# Fitting a nanobody to a Flavobacteriaceae cytochrome c domain

The surface this nanobody covers is a short helical stretch, its flanking loops and the edge of another helix, where leucines and threonines lie beside a few charged side chains. It belongs to a cytochrome c domain-containing protein from Flavobacteriaceae.

Target sequence: MKKIFKILIIVFGGLLMHSCYYDDLVERPLPEIPDDQEILYATDIQVGIWDKKCTGCHNASNSLDLREGVSYNNLVPEYVIANNADTSPLFLQLLTGHGNTDGNEKAFIKGWINQGAKNN

Starting nanobody: QVQLQESGGGLVQPGGSLRLSCTASESISSLHNVGWYRQISGKERELVARITIKPGLIDYSDSVKGRFTITRDNTKNTVYLQMNSLKRGDTAVYYCNAIQYRSGLYRSIWGQGTQVTVSS

Modelled complex:
């Protein structure tokens, strides 16, 4: 077999093995936040998520401003139903892919809402 | 894997009506939520209307309330968007989205989109 053909077979076979392996394991459940771990809005959510991923678009020029000091009252109760992340518009929007949040960020937001959506 | 097929888009005059359909390859009743989103040229994809299956909550964006109605037919695995009193500002690609939830895993599924053009 020619050297190029052997290389193509190895690469193609490796891609198939790699693709099948990853496809079977692509998606993971959200991480669980321990029941006794209080999620803090001012640090875990505002600094950890809003300030890093959202305020570039969600600032004074947006009808939904997520900057520090104003974000909580702009979100709660219109977009956040305390104790019910699964019906909260904020969480539902993030589940579609909006904001490109990762699994840890979604878990923190879900957890914060389900802990009563405190302004803590 | 759930697949979604949209249909019903087209060209319509201002004040006209269209009905969009989104047919799922699985039962709508097993989804976490299903709805319609749109992308107006040059803008981010935005909510139009959504059904959260449990408890059956329906959400509309303010821009479409009173003009658009989302419904479902579980026997056909189809969600409909009835669009009445169409305005030029409703011109967009309309996408169906479904969220599946199972044992902590959320999966977001998008259709391919259907163009709605409101023009005189």
């Amino acid at each position: 077999m020619k050297k190029i053909f052997k290389i193509l077979i190895i690469v193609f076979g490796g891609l198939l093995m790699h693709s099948c392996y990853y496809d079977d394991l692509v998606e993971r459940p959200l991480p669980e936040i321990p029941d006794d771990q209080e999620i803090l809005y001012a640090t875990d959510i505002q600094v950890g998520i809003w300030d890093k991923k959202c305020t570039g678009c969600h600032n004074a020029s947006n009808s939904l401003d997520l900057r520090e000091g104003v974000s909580y009252n702009n979100l709660v109760p219109e977009y956040v139903i305390a104790n019910n992340a699964d019906t909260s518009p904020l969480f539902l929007q993030l589940l579609t892919g909006h904001g490109n949040t990762d699994g840890n960020e979604k878990a923190f937001i879900k957890g914060w809402i389900n802990q009563g959506a405190k302004n803590n | 894997q759930v697949q979604l097929q949209e249909s019903g888009g087209g060209l319509v005059q201002p004040g006209g009506s269209l009905r969009l359909s989104c047919t799922a390859s699985e039962s709508i009743s097993s989804l976490h939520n299903v709805g319609w989103y749109r992308q107006i040229s040059g803008k981010e994809r935005e909510l139009v209307a959504r059904i959260t299956i449990k408890p059956g909550l329906i959400d509309y964006s303010d821009s479409v309330k009173g003009r658009f109605t989302i419904t479902r037919d579980n026997t056909k695995n189809t969600v409909y968007l009835q669009m009445n009193s169409l305005k030029r500002g409703d011109t967009a690609v309309y996408y169906c989205n479904a969220i599946q939830y199972r044992s902590g895993l959320y999966r977001s599924i998008w259709g391919q989109g259907t163009q709605v053009t409101v023009s005189s």

All structures and binding changes here come from computer predictions, not lab measurements. Numbering runs sequentially along each chain and follows no antibody scheme.

In the starting model, the binder's CDR3 loop reaches from target Glu27 to target Leu95 and Thr96, with framework residues also touching that threonine. CDR1 meets target Asp86, and CDR2 meets target Leu92. Each round makes one or two replacements in the template, meaning the best nanobody so far.

## Along the helix and its flanking loops

Round 1 changes Ile99 to Gln in CDR3, and the variant ranks far lower than the template. The isoleucine rests against target Leu95, whereas the glutamine variant has no reliable placement on the target. A polar amide is probably a poor substitute for hydrocarbon beside this leucine.

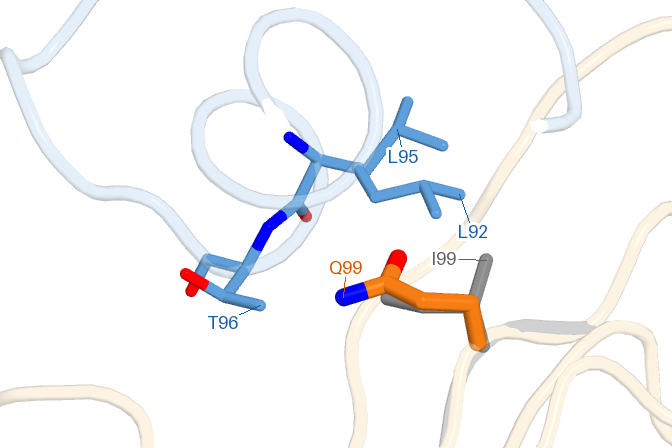
Ile99 to Gln on the template's pose, with the old side chain gray, the new one orange, and target Leu92, Leu95 and Thr96 blue. Dashes in these pictures mark polar contacts in a single prediction; some don't hold up in repeat predictions, and the text doesn't count them.

Round 2 pairs Asn33 to Phe in CDR1 with Ile99 to Val, and is predicted to bind worse. Asn33 only grazes target Leu92, while the phenylalanine reaches target Thr87. The shorter valine gives up target Leu95, and the nanobody shifts, bringing its Tyr37 against target Ile81. Either replacement could be responsible.

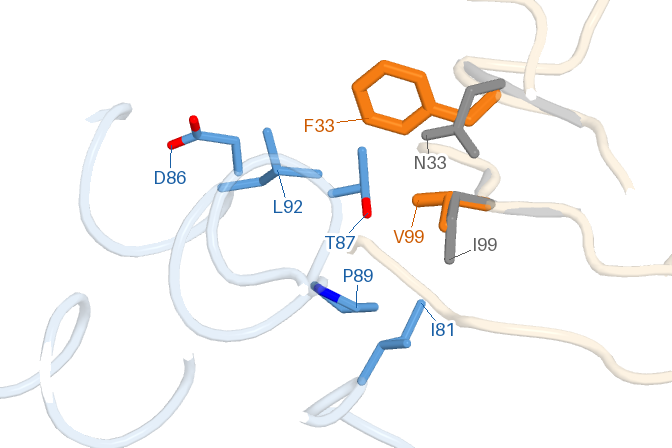
Asn33 to Phe and Ile99 to Val, with the template laid onto the new pose, near target Ile81, Thr87 and Leu92.

In round 3, Leu105 to Phe and Tyr106 to His, both in CDR3, give a design far inferior by the score. The template's Leu105 lies along target Glu27, Arg28 and Pro29. Its Tyr106 nestles against target Leu30, Phe91 and Leu95 while hydrogen bonding to target Asp86 and Lys110. No dependable pose emerges for the variant. Histidine may be too short to do both jobs, though its effect is not isolated.

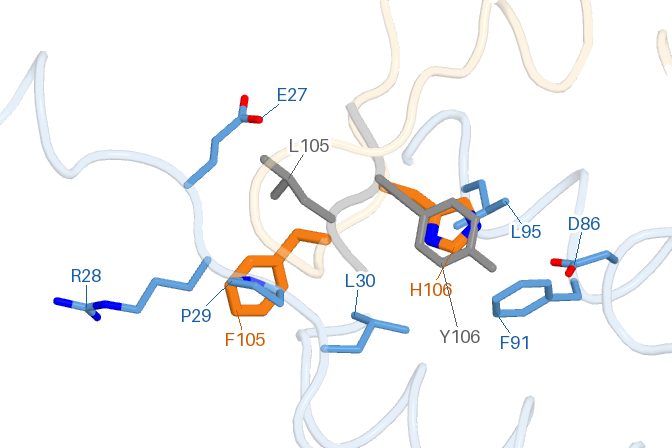
Leu105 to Phe and Tyr106 to His on the template's pose, with target Glu27 through Leu30, Asp86, Phe91 and Leu95.

Ser108 to Asp, the CDR3 replacement in round 4, ranks far lower. The serine touches target Thr96 and hydrogen bonds to its backbone, but with aspartate the docking becomes uncertain. A carboxylate cannot donate a hydrogen bond and is costly to remove from water, either of which might matter here.

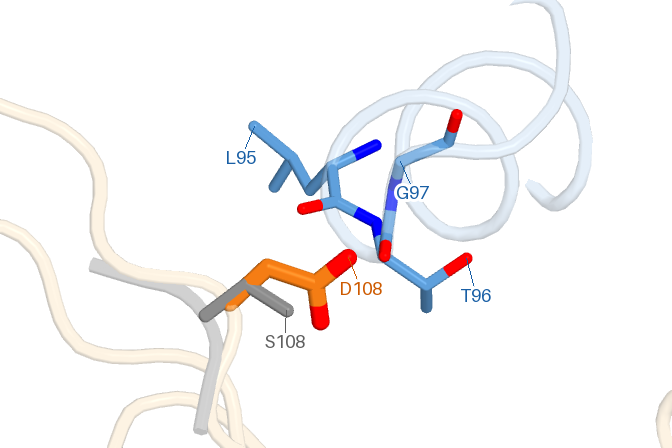
Ser108 to Asp on the template's pose, beside target Leu95, Thr96 and Gly97.

## Where CDR1 and CDR2 meet the helix

Round 5 takes Arg50 to His in CDR2 and is inferior by the score. Histidine keeps the arginine's contact with target Leu92 and adds target Pro89. The pose shifts, giving binder residues 32, 33 and 52 extra contacts too. These gains do not explain the result, and the starting design remains the template.

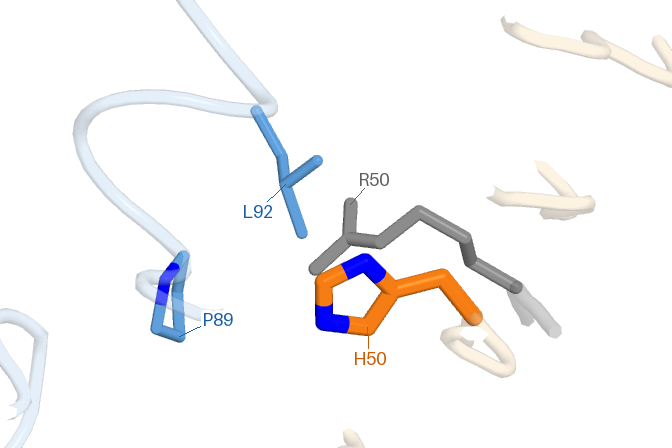
Arg50 to His beside target Pro89 and Leu92.

Round 6 combines His32 to Leu in CDR1 with Thr52 to Ile in CDR2, and is predicted to bind better. Leu32 loses the histidine's hydrogen bond to target Asp86 but still touches that residue and now reaches target Leu92. Ile52 settles against target Thr87, Pro89 and Leu92, where threonine makes only glancing contact with the surface. As the pose adjusts, binder Asn33, Tyr37 and Arg50 gain contacts with target Leu92, Gln93 and Pro89, respectively.

Surrounding the target's Leu92 with nonpolar groups plausibly outweighs the lost bond, although neither replacement can take the credit alone. Both enter the template.

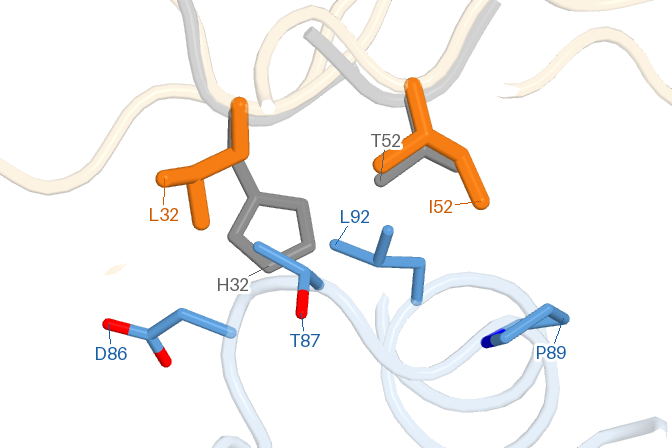
His32 to Leu and Thr52 to Ile, with the earlier binder laid onto the new pose, against target Asp86, Thr87, Pro89 and Leu92.

## Around the target's Asp86 and Lys110

With Asp59 to Thr in CDR2 and Tyr106 to Glu, round 7 ranks far lower. Asp59 merely brushes target Pro89, while Tyr106 links target Asp86 and Lys110, and the variant cannot be placed with confidence. Glutamate is the likelier cause, since it removes the ring and would bring negative charge near the target's aspartate.

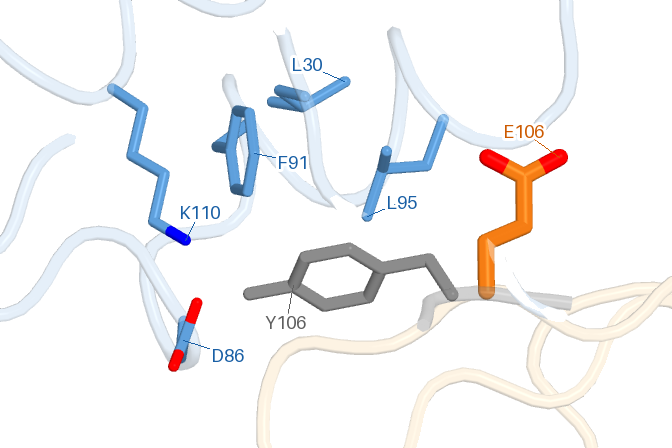
Tyr106 to Glu among target Leu30, Asp86, Phe91, Leu95 and Lys110.

Round 8 tries Leu32 to Asn with Tyr106 to Phe, and predicted binding is far worse. There is no trustworthy pose to inspect. Phenylalanine lacks the hydroxyl that bonds to target Asp86 and Lys110, and asparagine puts a polar group where leucine covers target Leu92. With both changed, this does not prove that the hydroxyl is essential.

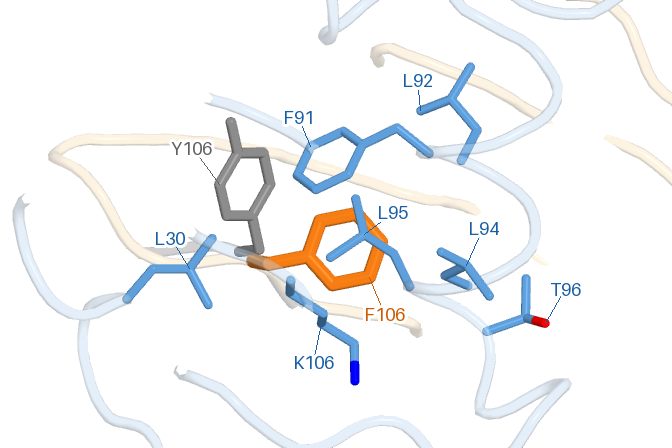
Binder Tyr106 to Phe on the template's pose, with target residues including Leu30, Phe91, Leu92 and Leu95.

## The target patch from Thr87 to Leu92

Round 9 changes Asn33 to Ala and is superior by the score. Both side chains touch target Leu92, and binder Arg50 loses its contact with target Pro89, so added contacts are not the explanation. A small methyl group may simply suit the leucine better than an amide does. Ala33 is carried forward.

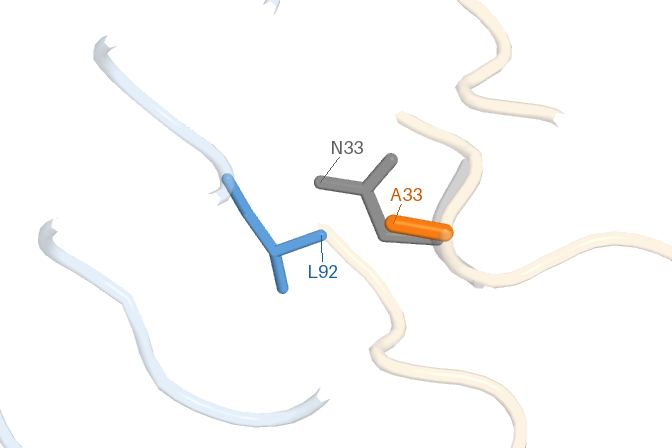
Asn33 to Ala next to target Leu92.

In round 10, Ile52 to Val and Pro55 to Thr together rank higher. Valine keeps target Thr87 and Leu92 but lets go of Pro89. Thr55 reaches target Thr87, whereas the proline it replaces has no lasting contact. In the shifted pose, binder Lys54 also meets target Thr87, and binder Leu57 takes over target Pro89. A smaller side chain and a freer backbone may let more of CDR2 lie against the surface. The template takes both replacements.

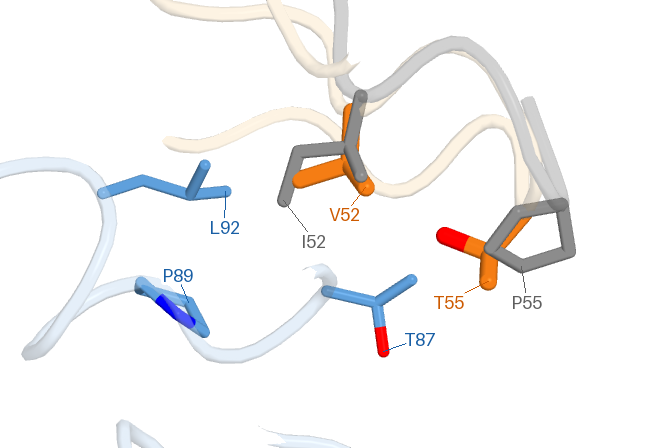
Ile52 to Val and Pro55 to Thr with target Thr87, Pro89 and Leu92.

Val52 to Leu, in round 11, is predicted to bind far worse. Leucine holds target Leu92 but loses Thr87. The nanobody shifts, separating its Tyr37, Lys54 and Leu57 from target Thr96, Thr87 and Pro89, respectively. Threonine, isoleucine and valine all branch next to the backbone, while leucine branches farther out, so the problem is probably shape.

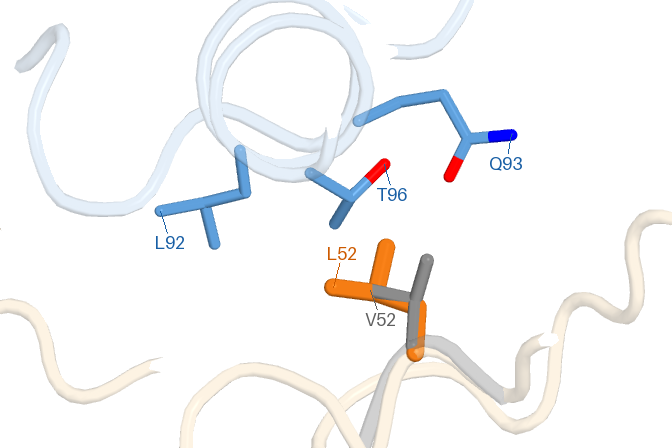
Val52 to Leu, with the template laid onto the new pose, near target Leu92, Gln93 and Thr96.

Round 12 brings Leu32 to Tyr and Val52 to Ile, and ranks far lower. The nanobody adopts a different pose, in which Tyr32 keeps target Leu92 but loses Asp86, and Ile52 only skims target Thr87. Because an earlier template accommodates isoleucine, suspicion falls on the bulky tyrosine, though CDR2 has changed since then.

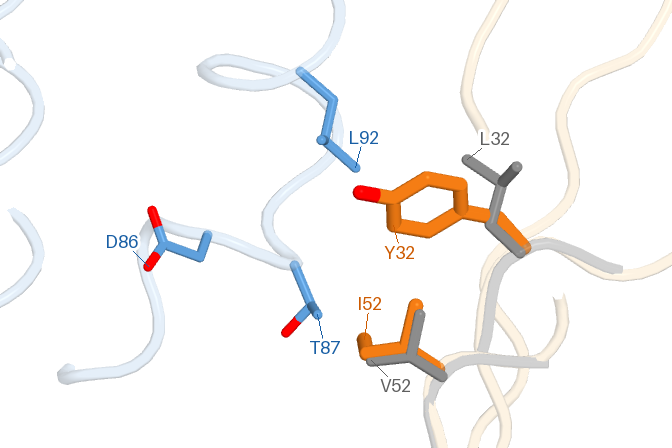
Leu32 to Tyr and Val52 to Ile, with the template laid onto the new pose, beside target Asp86, Thr87 and Leu92.

## CDR3 and the residues facing the helix

Round 13 joins Arg50 to Val with Leu105 to His, and the pair is inferior by the score. In this template Arg50 hydrogen bonds to target Gln93, whereas valine makes no consistent contact. His105 lies against target Arg28 and Pro29 just as leucine does, and binder Leu57 leaves target Pro89. The contacts point toward position 50 without isolating it.

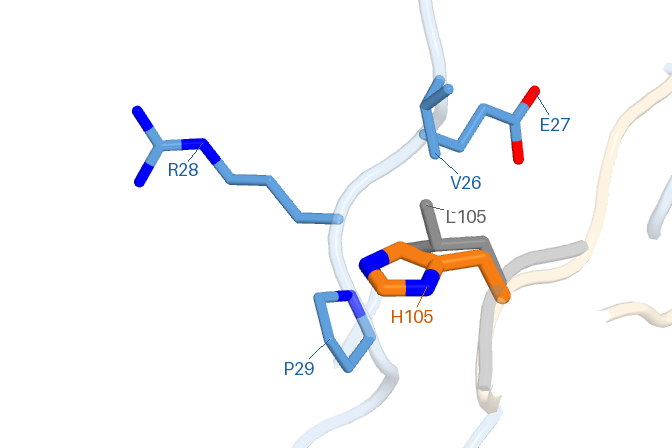
Leu105 to His, with the template laid onto the new pose, along target Val26 through Pro29.

Ala33 to Ile and Ser108 to His make up round 14, which is predicted to bind far worse. The template's alanine sits against target Leu92, and its serine now only lightly touches target Leu95 and Thr96. The variant finds no convincing pose. Both replacements add bulk, so crowding at either site is plausible.

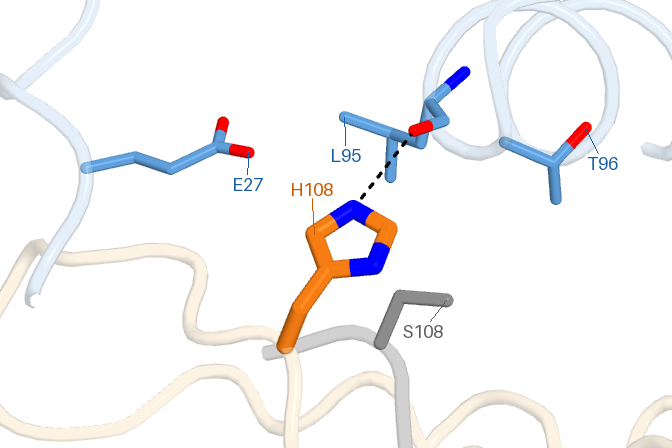
Ser108 to His near target Glu27, Leu95 and Thr96.

Round 15 changes Tyr106 to Arg alone and ranks far lower. In a different pose, arginine touches target Leu95 and bonds to its backbone, but the tyrosine's contacts with target Leu30, Asp86, Phe91 and Lys110 are gone. A flexible, positive side chain apparently cannot replace a flat ring with a neutral polar tip.

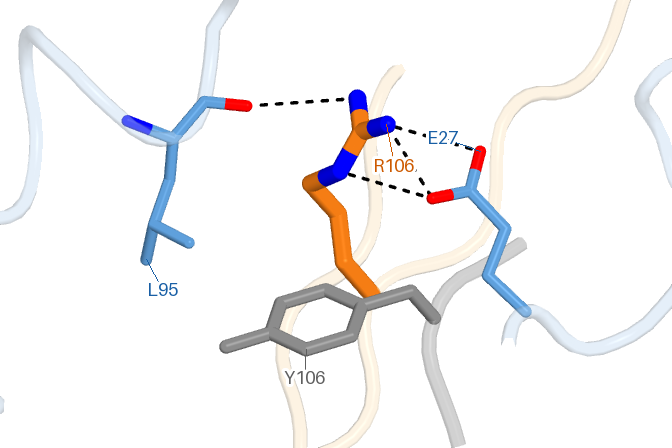
Tyr106 to Arg, with the template laid onto the new pose, near target Glu27 and Leu95.

## CDR1 against the target's Leu92

For round 16, Leu32 to Ile, predicted binding is worse. Isoleucine retains target Asp86 but misses Leu92. Binder Val52 also loses that leucine, and binder Lys54 loses target Thr87. The two isomers are equal in size and similarly nonpolar, so the branching pattern likely matters, with the opposite preference to position 52.

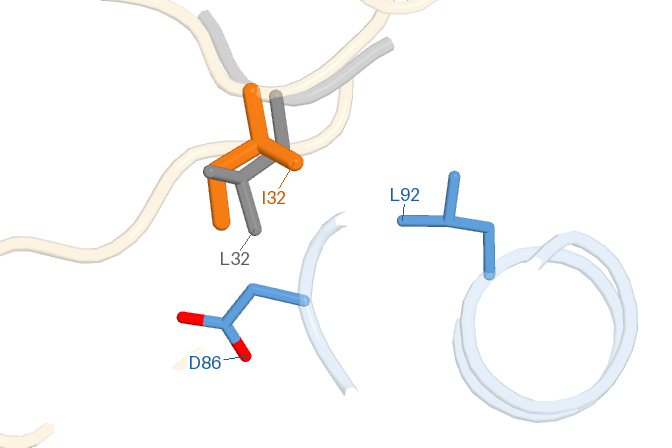
Leu32 to Ile beside target Asp86 and Leu92.

Round 17 combines Leu32 to Met with Ala33 to Trp and is far inferior by the score. Methionine keeps the leucine's partners, and tryptophan extends beyond target Leu92 to Gln93 and Thr96. However, the pose shifts: binder Arg50 loses its bond to target Gln93, and binder Leu57 and Ile99 part from target Pro89 and Leu92. The large ring may gain its contacts by displacing its neighbors.

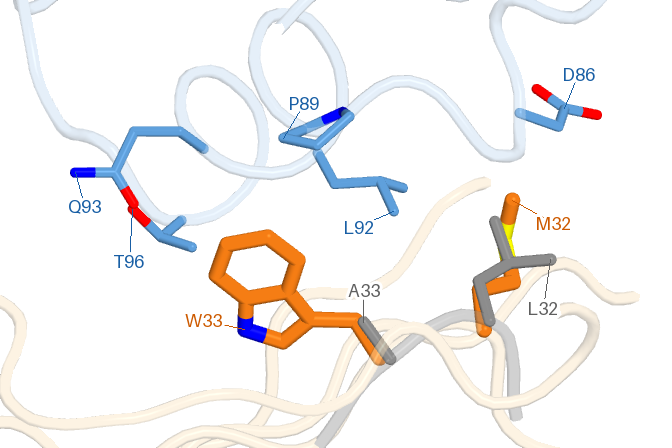
Leu32 to Met and Ala33 to Trp with target Asp86, Pro89, Leu92, Gln93 and Thr96.

In round 18, Leu32 to Asn with Ser108 to Gly ranks far lower. Asparagine scarcely reaches target Asp86 and Leu92, both of which leucine covers. Glycine keeps only the serine's faint touch on target Leu95, and binder Tyr37 leaves target Thr96. Poorer packing at position 32 is a reasonable explanation, but a looser CDR3 could contribute.

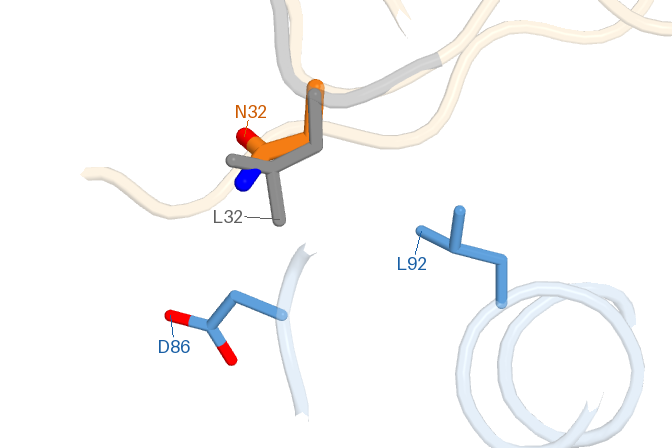
Leu32 to Asn next to target Asp86 and Leu92.

## The whole interface

The best design is the template from round 10, which carries His32 to Leu, Asn33 to Ala, Thr52 to Val and Pro55 to Thr. It ranks far higher than the start, and its interface is predicted with confidence.

Final nanobody: QVQLQESGGGLVQPGGSLRLSCTASESISSLLAVGWYRQISGKERELVARIVIKTGLIDYSDSVKGRFTITRDNTKNTVYLQMNSLKRGDTAVYYCNAIQYRSGLYRSIWGQGTQVTVSS

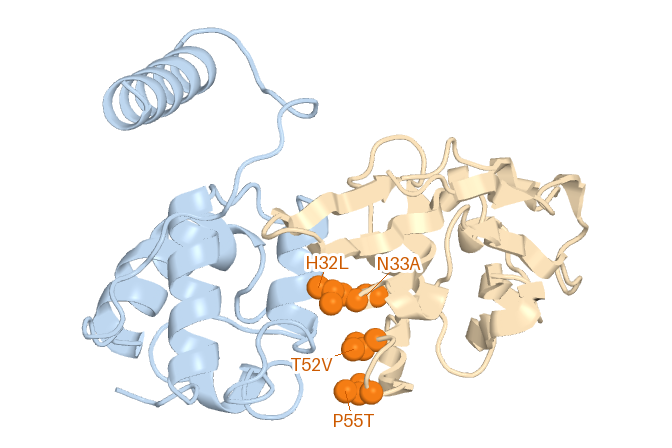
The final complex, with the target pale blue, the binder pale orange and the side chains that differ from the start as orange spheres.

The predictions favor a closely fitted nonpolar cover for the target's Leu92: leucine at binder position 32, a small alanine at 33, a beta-branched residue such as valine at 52, and isoleucine at 99, which also reaches target Leu95. Beside it, binder Lys54 and Thr55 meet target Thr87, and binder Leu57 meets target Pro89.

They also favor tyrosine at binder position 106, its ring against target Leu30, Phe91 and Leu95 and its hydroxyl between target Asp86 and Lys110. Binder Tyr37 and Arg50 supply hydrogen bonds to target Gln93, binder Arg107 forms a salt bridge with target Glu27, and the framework's Tyr37 and Trp110 cover target Thr96.

Single replacements in the binder argue against Ile32, His50, Leu52, Gln99, Arg106 and Asp108. Paired ones suggest, less firmly, avoiding bulk at 33, asparagine or tyrosine at 32, and the other substitutes tried for Tyr106 and Ser108. Overall, the models favor side chains whose shape lets the neighboring loops stay seated, even over those that make more contacts of their own.